Mutating a minibinder against a Burkholderiaceae SRPBCC protein

The starting design is a 64-residue minibinder with three helices, the first and third of which lie against its target, an SRPBCC domain-containing protein from Burkholderiaceae. All structures here are predicted, and every effect on binding is computed from them rather than measured.

The target sequence: MNADVLIDRPPADVWKVISDSAAYSDWNPFITRVDGDFREGATIRIVLGAGTDSMVFKPTVLVVRPEKDLCWRGSVWVRGVFDGTHCIRLTALANGTHLEQTETFSGLLAGRLTKDVIQETRREFQAMNTAVKRRAEANPS

The starting binder: DEKDLAKIILAAAKEVKEKNKGKGGKKTEEEKEKMVEELFKILSEKFPNASKAQLRFLARILIN

Co-folded model of the target and the binder:
């Protein structure tokens, strides 16, 4: 599952936005809060959504490659039943950055996702991608 | 045992879907939300110590 966006700023400017875990509540319509630091091996606390529909989970940060990749992996409930690996990948372009957000589902229920949930999740990724673009382009340097 | 837990969840989801299958056409958002709530109640009864937010999220994933 993926969604992407073209951002009219170099990867360093985009990385500044996505790597600042404390600021996620200021701009991110999908991942509304992150507690902890994006450091490989660290456990962080992530809130998806807002209000009564919000969901908290505590993934492990897998990959932190400045200006390139940020990945984490967590379980919705019981490890091995339904797990997700989330990655944000940046690719430098001549005049900007291509940002791709991916989610890979694994575990015993991974093959049971409905088409409507996949489409809804893609819309959330697109909303986040738009917000990253706006924030990176509004605060160049 | 995550395998047994997954089987319980899948069986409950299948039961809810079969119960609501007999009418053709697209399901409204109201009908989907009713199915989500029905599955959530079943999961809550089977896993009373599990987080309600997590069980409701699983129900949405499996129905919607």
């Amino acid at each position: 599952m993926n969604a992407d966006v073209l951002i009219d700023r170099p990867p360093a400017d985009v990385w500044k936005v996505i790597s600042d875990s404390a600021a996620y509540s200021d701009w991110n319509p999908f991942i509304t809060r992150v507690d902890g630091d994006f450091r490989e091996g660290a456990t962080i606390r992530i809130v998806l959504g807002a209000g009564t529909d919000s969901m908290v989970f505590k993934p492990t940060v897998l990959v932190v490659r400045p200006e390139k990749d940020l990945c984490w992996r967590g379980s919705v409930w019981v490890r091995g039943v339904f797990d997700g690996t989330h990655c944000i990948r940046l690719t430098a372009l001549a005049n900007g950055t291509h940002l791709e957000q991916t989610e890979t589902f694994s575990g015993l229920l991974a093959g049971r996702l409905t088409k409507d949930v996949i489409q809804e999740t893609r819309r959330e990724f697109q909303a986040m991608n738009t917000a990253v673009k706006r924030r990176a382009e509004a605060n160049p340097s | 045992d995550e395998k047994d837990l997954a089987k319980i969840i899948l069986a409950a989801a299948k039961e809810v879907k079969e119960k609501n299958k007999g009418k053709g056409g697209k399901k409204t958002e109201e009908e989907k939300e009713k199915m989500v709530e029905e599955l959530f109640k079943i999961l809550s009864e089977k896993f009373p110590n599990a987080s309600k937010a997590q069980l409701r999220f699983l129900a949405r994933i499996l129905i919607n």

The binder's first helix lays Leu5, Ala6, Ile9 and Leu10 across two target loops, one carrying Trp77 and Val78, the other Leu108 and Leu109. Its third helix sets Gln54, Phe57, Leu58 and Ile61 along a hydrophobic surface that includes the target's Met55, Val76, Trp77 and Phe82. Each candidate below is built on the best design so far, the template, and compared with it.

The first candidate has serine in place of both Gln54 and Leu58, and the predicted call is reduced binding. Both original residues rest against the target's Val76 and Trp77, and the glutamine hydrogen bonds to the Val76 backbone. Serines are probably too short to cover that surface, though the mutant cannot be placed reliably enough to tell. The template stays.

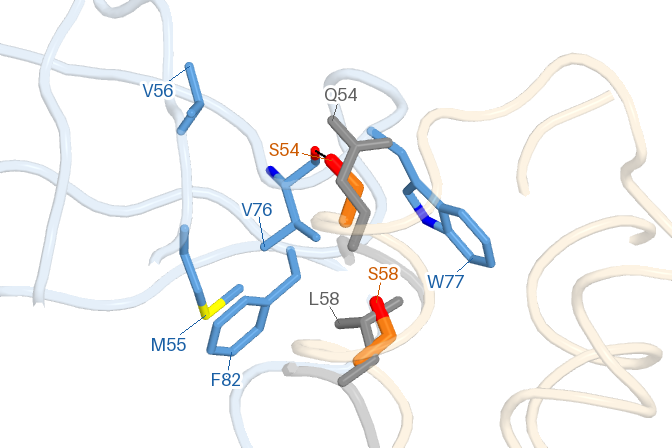
Serine in place of binder Gln54 and Leu58 near target Met55, Val76 and Trp77, with old side chains gray, new ones orange and target residues blue. Only one of the repeated predictions is pictured each time, with dashes for its possible hydrogen bonds; the discussion ignores those that don't recur across predictions.

Alanine in place of both Glu2 and Leu62 likely makes a far better binder than the template. Binder residue 2 keeps its contact with target Gly80 and leaves Leu108. Binder Leu62 only grazes the target, whereas the backbone of Ala62 hydrogen bonds to target Arg112. Binder Gln54 also gains hydrogen bonds to the target backbone at Val56 and Trp77, although binder Lys32 loses a salt bridge to target Asp116. Smaller side chains may let the helices settle differently. Both mutations carry forward in the new template.

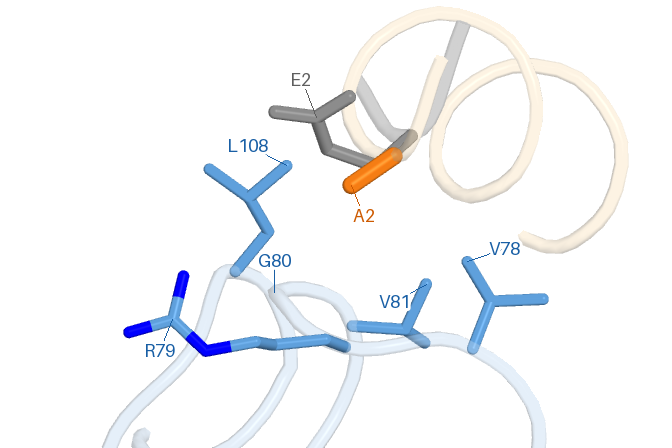
Alanine in place of binder Glu2, near target Gly80 and Leu108.

Tyrosine in place of Ala53 and glutamate in place of Leu55 send predicted binding far below the template's. Old and new residues meet the same target partners, Met55 for the first and Trp77 for the second. The ring may be an awkward fit, or the charge may be unwelcome beside tryptophan, but the contacts do not settle it. Neither is kept.

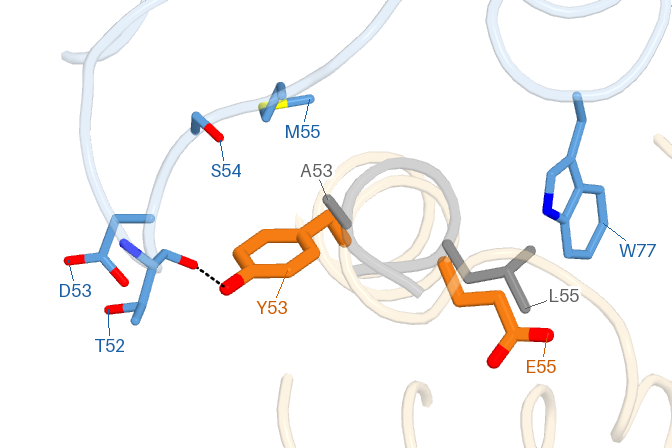
Tyrosine in place of binder Ala53 and glutamate in place of Leu55, near target Met55 and Trp77.

With arginine in place of Ala2 and tyrosine in place of Lys17, modelled binding falls sharply. The arginine trades target Gly80 for Val78 and Arg79, possibly bringing positive charges too close. The tyrosine removes a like charge from beside target Arg112 but finds no lasting contact of its own. The pair is dropped.

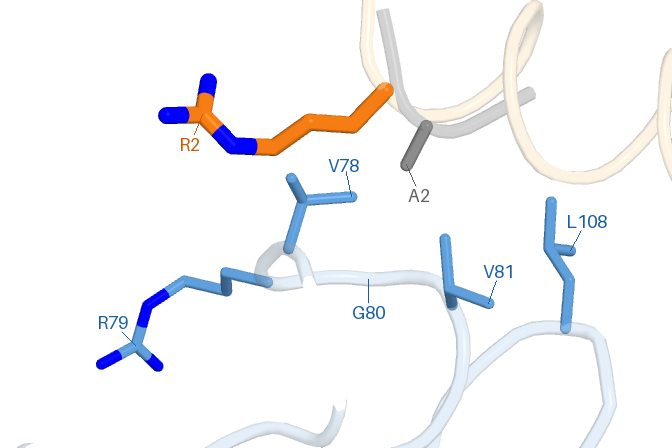
Arginine in place of binder Ala2, near target Val78, Arg79 and Gly80.

Next come tryptophan in place of Lys3 and isoleucine in place of Ala53, and the prediction is greatly reduced binding. The tryptophan leans on target Leu108, which the lysine only brushes, while the isoleucine stays against target Met55. More hydrophobic bulk need not mean a better fit, though the contacts show no clear cause for the loss. The template is unchanged.

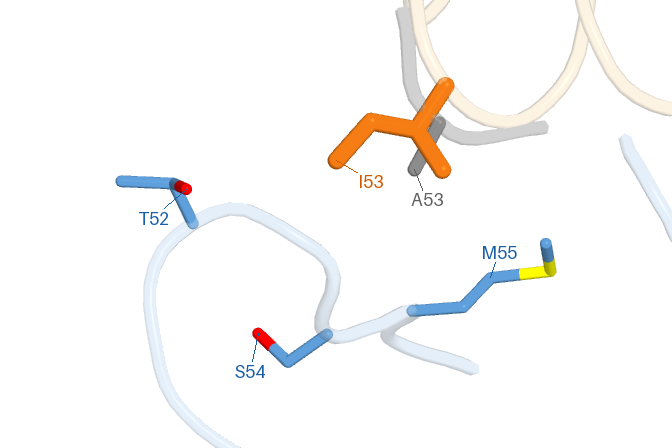
Isoleucine in place of binder Ala53, near target Thr52, Ser54 and Met55.

Phenylalanine in place of Leu10 and methionine in place of Phe57 likely give a far poorer binder. The new phenylalanine adds target Leu108 to the leucine's partners, Leu109 and Arg112. The methionine keeps target Val76 but exchanges Phe82 for Met55, and binder Gln54 loses its hydrogen bond to the target's Trp77 backbone. Losing the aromatic pairing with target Phe82 could matter, as could crowding on the first helix. Both are discarded.

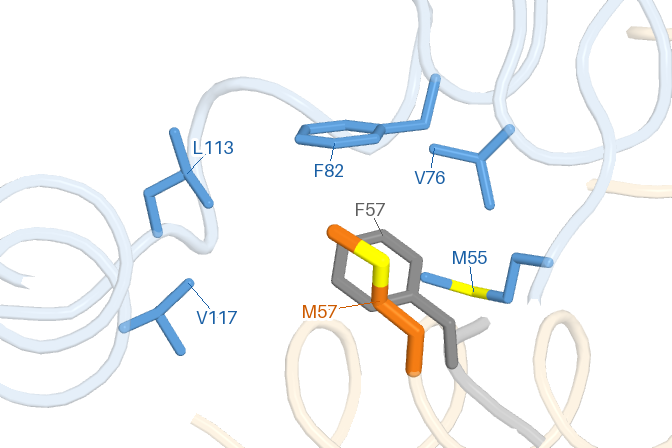
Methionine in place of binder Phe57, near target Met55, Val76 and Phe82.

Serine in place of Leu55 and phenylalanine in place of Arg60 leave predicted binding about flat. The serine still touches target Trp77 and adds a hydrogen bond to it, and the phenylalanine sits against target Val117, which the arginine hardly reaches. Meanwhile binder Asn64 loses its hold on target Arg112 and Thr114, so gains and losses may cancel. The template stands.

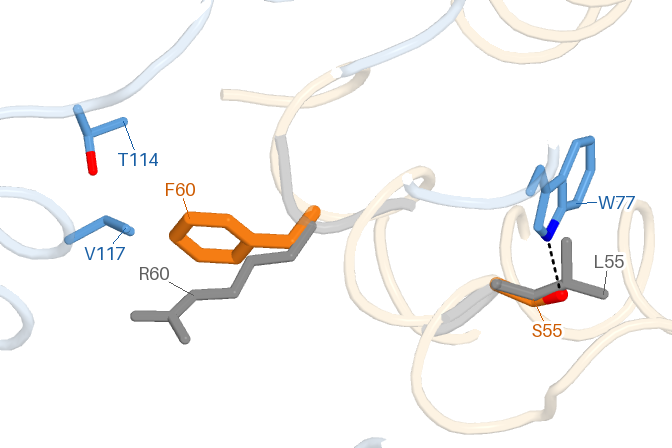
Serine in place of binder Leu55 and phenylalanine in place of Arg60, near target Trp77, Thr114 and Val117.

With leucine in place of Lys3 and methionine in place of Phe57, computed binding drops steeply. The leucine meets target Leu108, but the methionine again gives up target Phe82, and binder Gln54 again loses its bond to the target's Trp77 backbone. The repeated pattern suggests that the binder's aromatic ring matters, although the methionine never appears alone. Neither mutation carries forward.

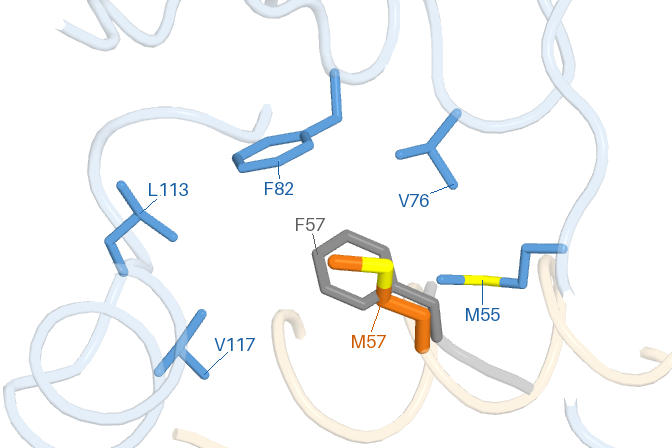
Methionine in place of binder Phe57, among target Met55, Val76, Phe82 and Leu113.

For methionine in place of Gln54 and valine in place of Leu58, the predicted call is much weaker binding. The methionine touches the target's Phe57, Val76 and Trp77 but lacks the glutamine's hydrogen bonds to the backbone. The shorter valine withdraws from target Val76, Trp77 and Val81 and merely skims Leu109. Polar anchoring and hydrophobic packing go together, and either loss could explain the result. The template is retained.

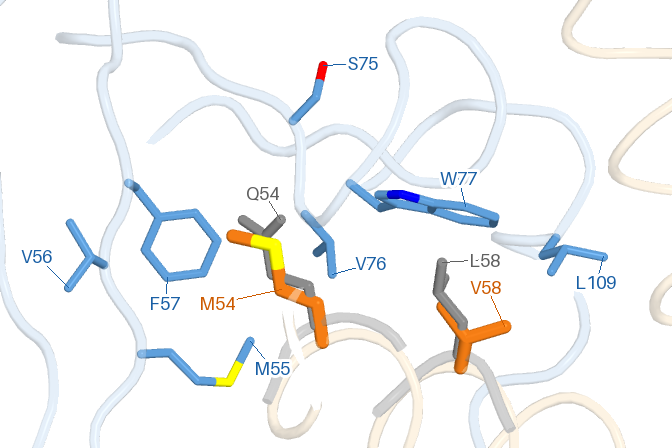
Methionine in place of binder Gln54 and valine in place of Leu58, near target Val56, Val76 and Trp77.

Glutamate in place of Lys41 and histidine in place of Gln54 likely make a better binder. Position 41, on the binder's second helix, has no consistent target contact before or after. The histidine preserves the hydrogen bonds to the target's Val56 and Trp77 backbone and adds packing against Trp77, while binder Phe57 gains target Met55. A flat ring that can both donate and accept hydrogen bonds plausibly suits this spot, though the two mutations are not tested apart. Both enter the template.

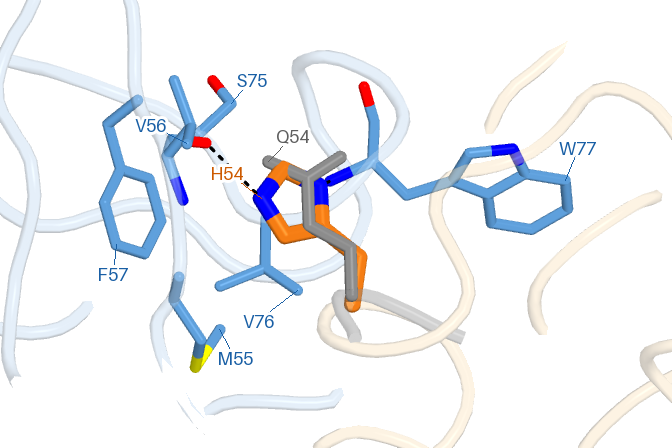
Histidine in place of binder Gln54, near target Met55, Val56, Val76 and Trp77.

Serine in place of Asp1 and proline in place of Ser51 keep expected binding roughly level with the template. Neither original residue holds on to the target, and of the replacements only the proline brushes it, at Trp77. These loop positions seem peripheral, and the pair is not adopted.

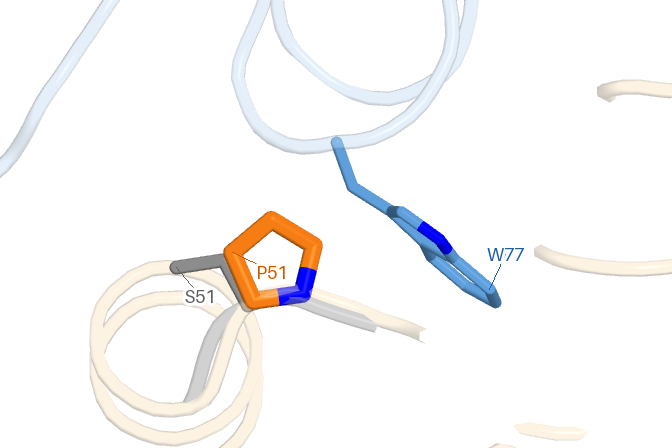
Proline in place of binder Ser51, near target Trp77.

With asparagine in place of Glu29 and glutamate in place of Ile61, predicted binding falls a long way. The asparagine removes a negative charge from near target Asp116. However, the isoleucine lies against target Phe82, Leu109 and Arg112, and the glutamate retains only Phe82. Placing a carboxylate in such largely hydrophobic surroundings is probably costly, since it must shed water. Neither mutation is kept.

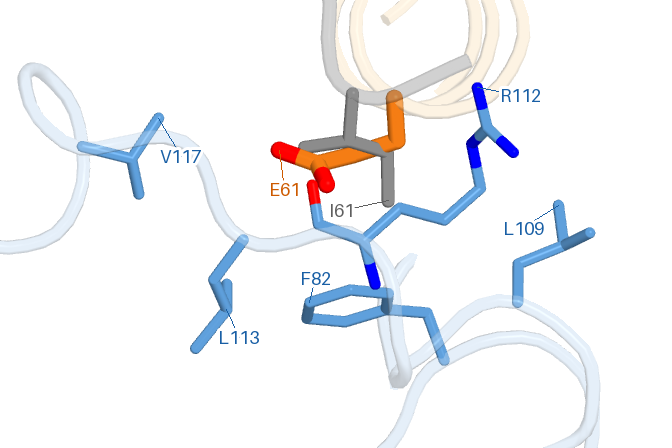
Glutamate in place of binder Ile61, near target Phe82, Leu109 and Arg112.

Isoleucine in place of Leu5 and lysine in place of Arg60 give a binder likely on par with the template. The isoleucine keeps target Trp77 and Val78 and adds Val81, while binder Ile9 loses touch with that tryptophan. The lysine swaps the arginine's salt bridge to target Glu120 for contact with Val117. These look like even trades, and the template stays.

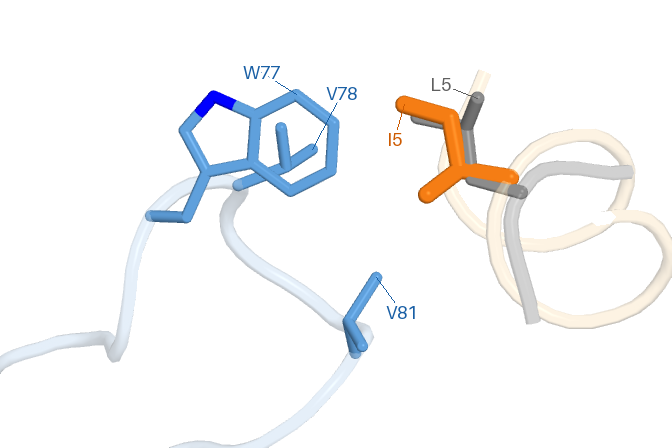
Isoleucine in place of binder Leu5, near target Trp77, Val78 and Val81.

Phenylalanine in place of His54 and threonine in place of Ala62 bring modelled binding down sharply. The phenylalanine covers the histidine's target partners, Met55, Val76 and Trp77, but its ring cannot supply the hydrogen bonds. The threonine loses the alanine's backbone bond to target Arg112. As with methionine at binder position 54, packing alone appears insufficient, although the second mutation could share the blame. Both are dropped.

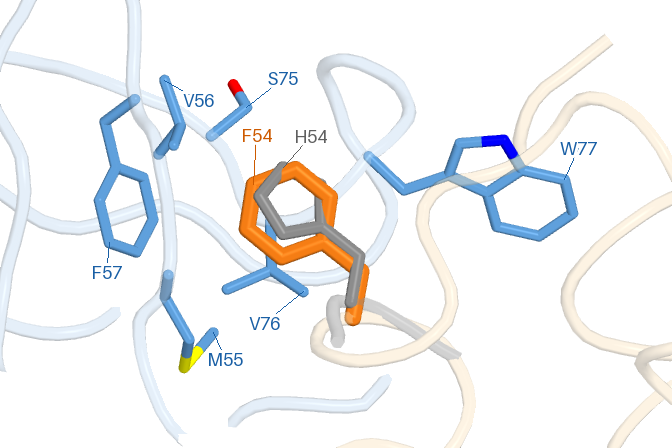
Phenylalanine in place of binder His54, near target Met55, Val56, Val76 and Trp77.

The next candidate has valine in place of Ala6 and proline in place of Ser51, and the prediction is enhanced binding. The valine keeps the alanine's contacts with target Leu108 and Leu109 and also reaches Val81, bridging the two loops. The proline only grazes target Trp77 and brought no evident gain in its earlier pairing, so the valine is the likelier cause, perhaps by filling a small hydrophobic gap. Both join the template.

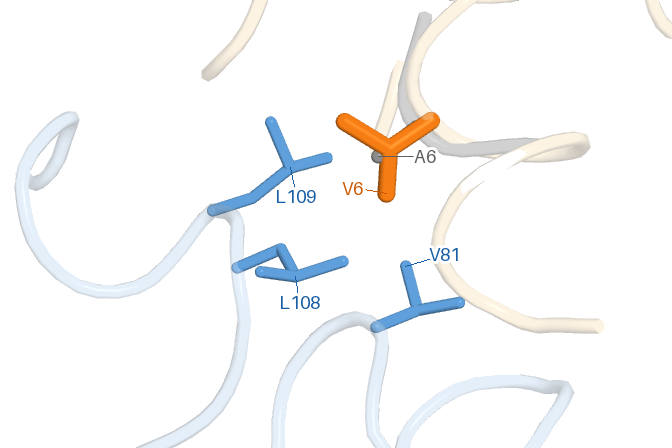
Valine in place of binder Ala6, near target Val81, Leu108 and Leu109.

Isoleucine in place of Leu5 and glutamine in place of Ala53 likely bind about as well as the template. The isoleucine again adds target Val81. The glutamine leaves target Met55 to lie against Asp53 and hydrogen bond to the Thr52 backbone. That bond may do little more than replace one to water, and neither mutation is retained.

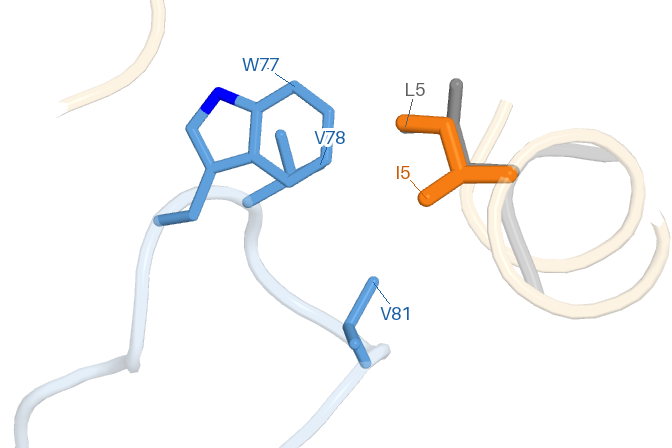
Isoleucine in place of binder Leu5, beside target Trp77, Val78 and Val81.

Glutamine in place of both Glu15 and Ala53 leaves computed binding essentially flat. Binder position 15 makes no regular target contact in either form, and Gln53 repeats its contacts with target Thr52 and Asp53. Binder position 53 thus seems to have room for a longer, flexible polar side chain without profiting from it. The template is unchanged.

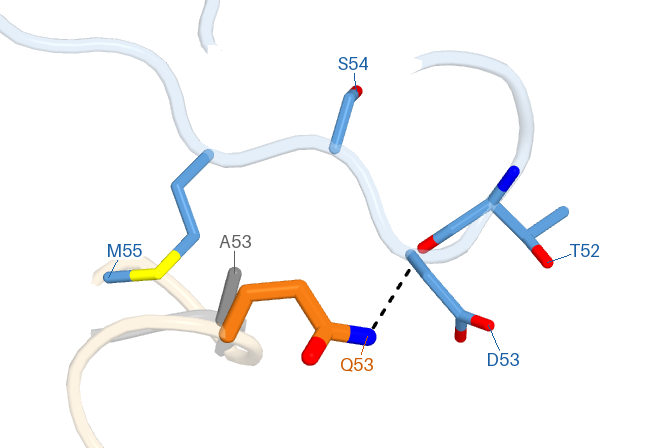
Glutamine in place of binder Ala53, near target Thr52, Asp53 and Met55.

With alanine in place of Lys7 and leucine in place of Ile61, predicted binding stays about level. Binder residue 7 has no stable target partner either way. The leucine keeps target Phe82, trades Leu109 for Arg112 and Leu113, and bonds to Arg112 through its own backbone. A similar hydrophobic side chain appears acceptable here, but the pair is not carried forward.

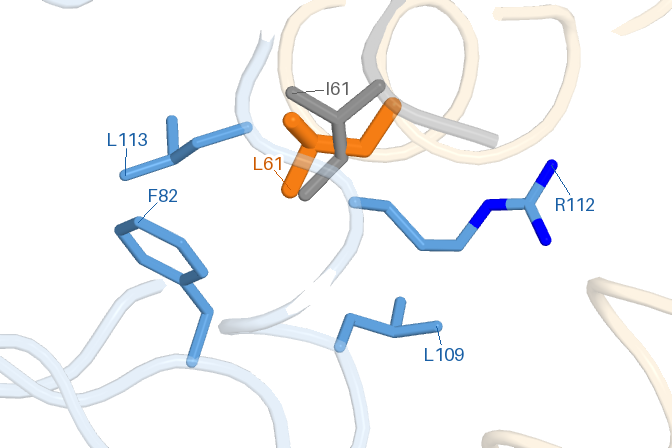
Leucine in place of binder Ile61, near target Phe82, Leu109, Arg112 and Leu113.

The best design overall differs from the start by carrying Ala2, Val6, Glu41, Pro51, His54 and Ala62. It is predicted to bind far better than the starting design, and its interface is modelled with confidence.

Its sequence: DAKDLVKIILAAAKEVKEKNKGKGGKKTEEEKEKMVEELFEILSEKFPNAPKAHLRFLARIAIN

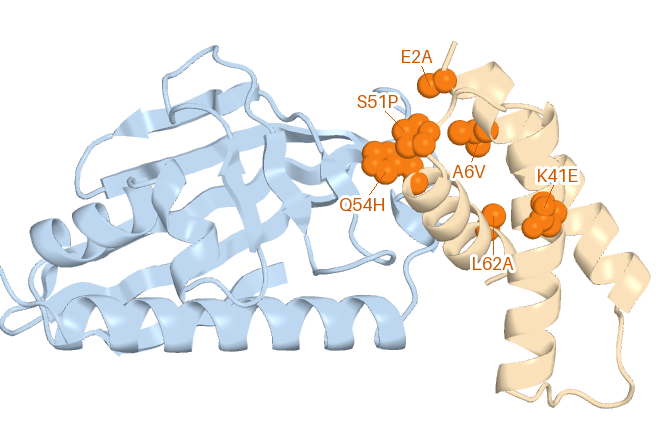
The final complex, with the target pale blue, the binder pale orange and side chains that differ from the start as orange spheres.

The predictions favor a binder that covers the target's hydrophobic surface around Val76, Trp77, Val81, Phe82 and Leu109 while hydrogen bonding to the nearby backbone. On the binder's third helix, that means a residue at 54 that both packs and bonds, with histidine in the best design, along with an aromatic ring at 57, leucine at 58, and isoleucine or leucine at 61. On its first helix, they favor leucine or isoleucine at 5 and valine at 6, alongside the aliphatic Ile9 and Leu10. Alanines at binder positions 2 and 62 are favored as a pair, while position 60 accepts varied chemistry.

The warnings are less certain, because the mutations come in pairs. The predictions disfavor binders that lose hydrogen bonding at 54, shorten 58, remove the ring at 57, put a negative charge at 55 or 61, enlarge 2 or 62, or add hydrophobic bulk at 3, 10 or 53.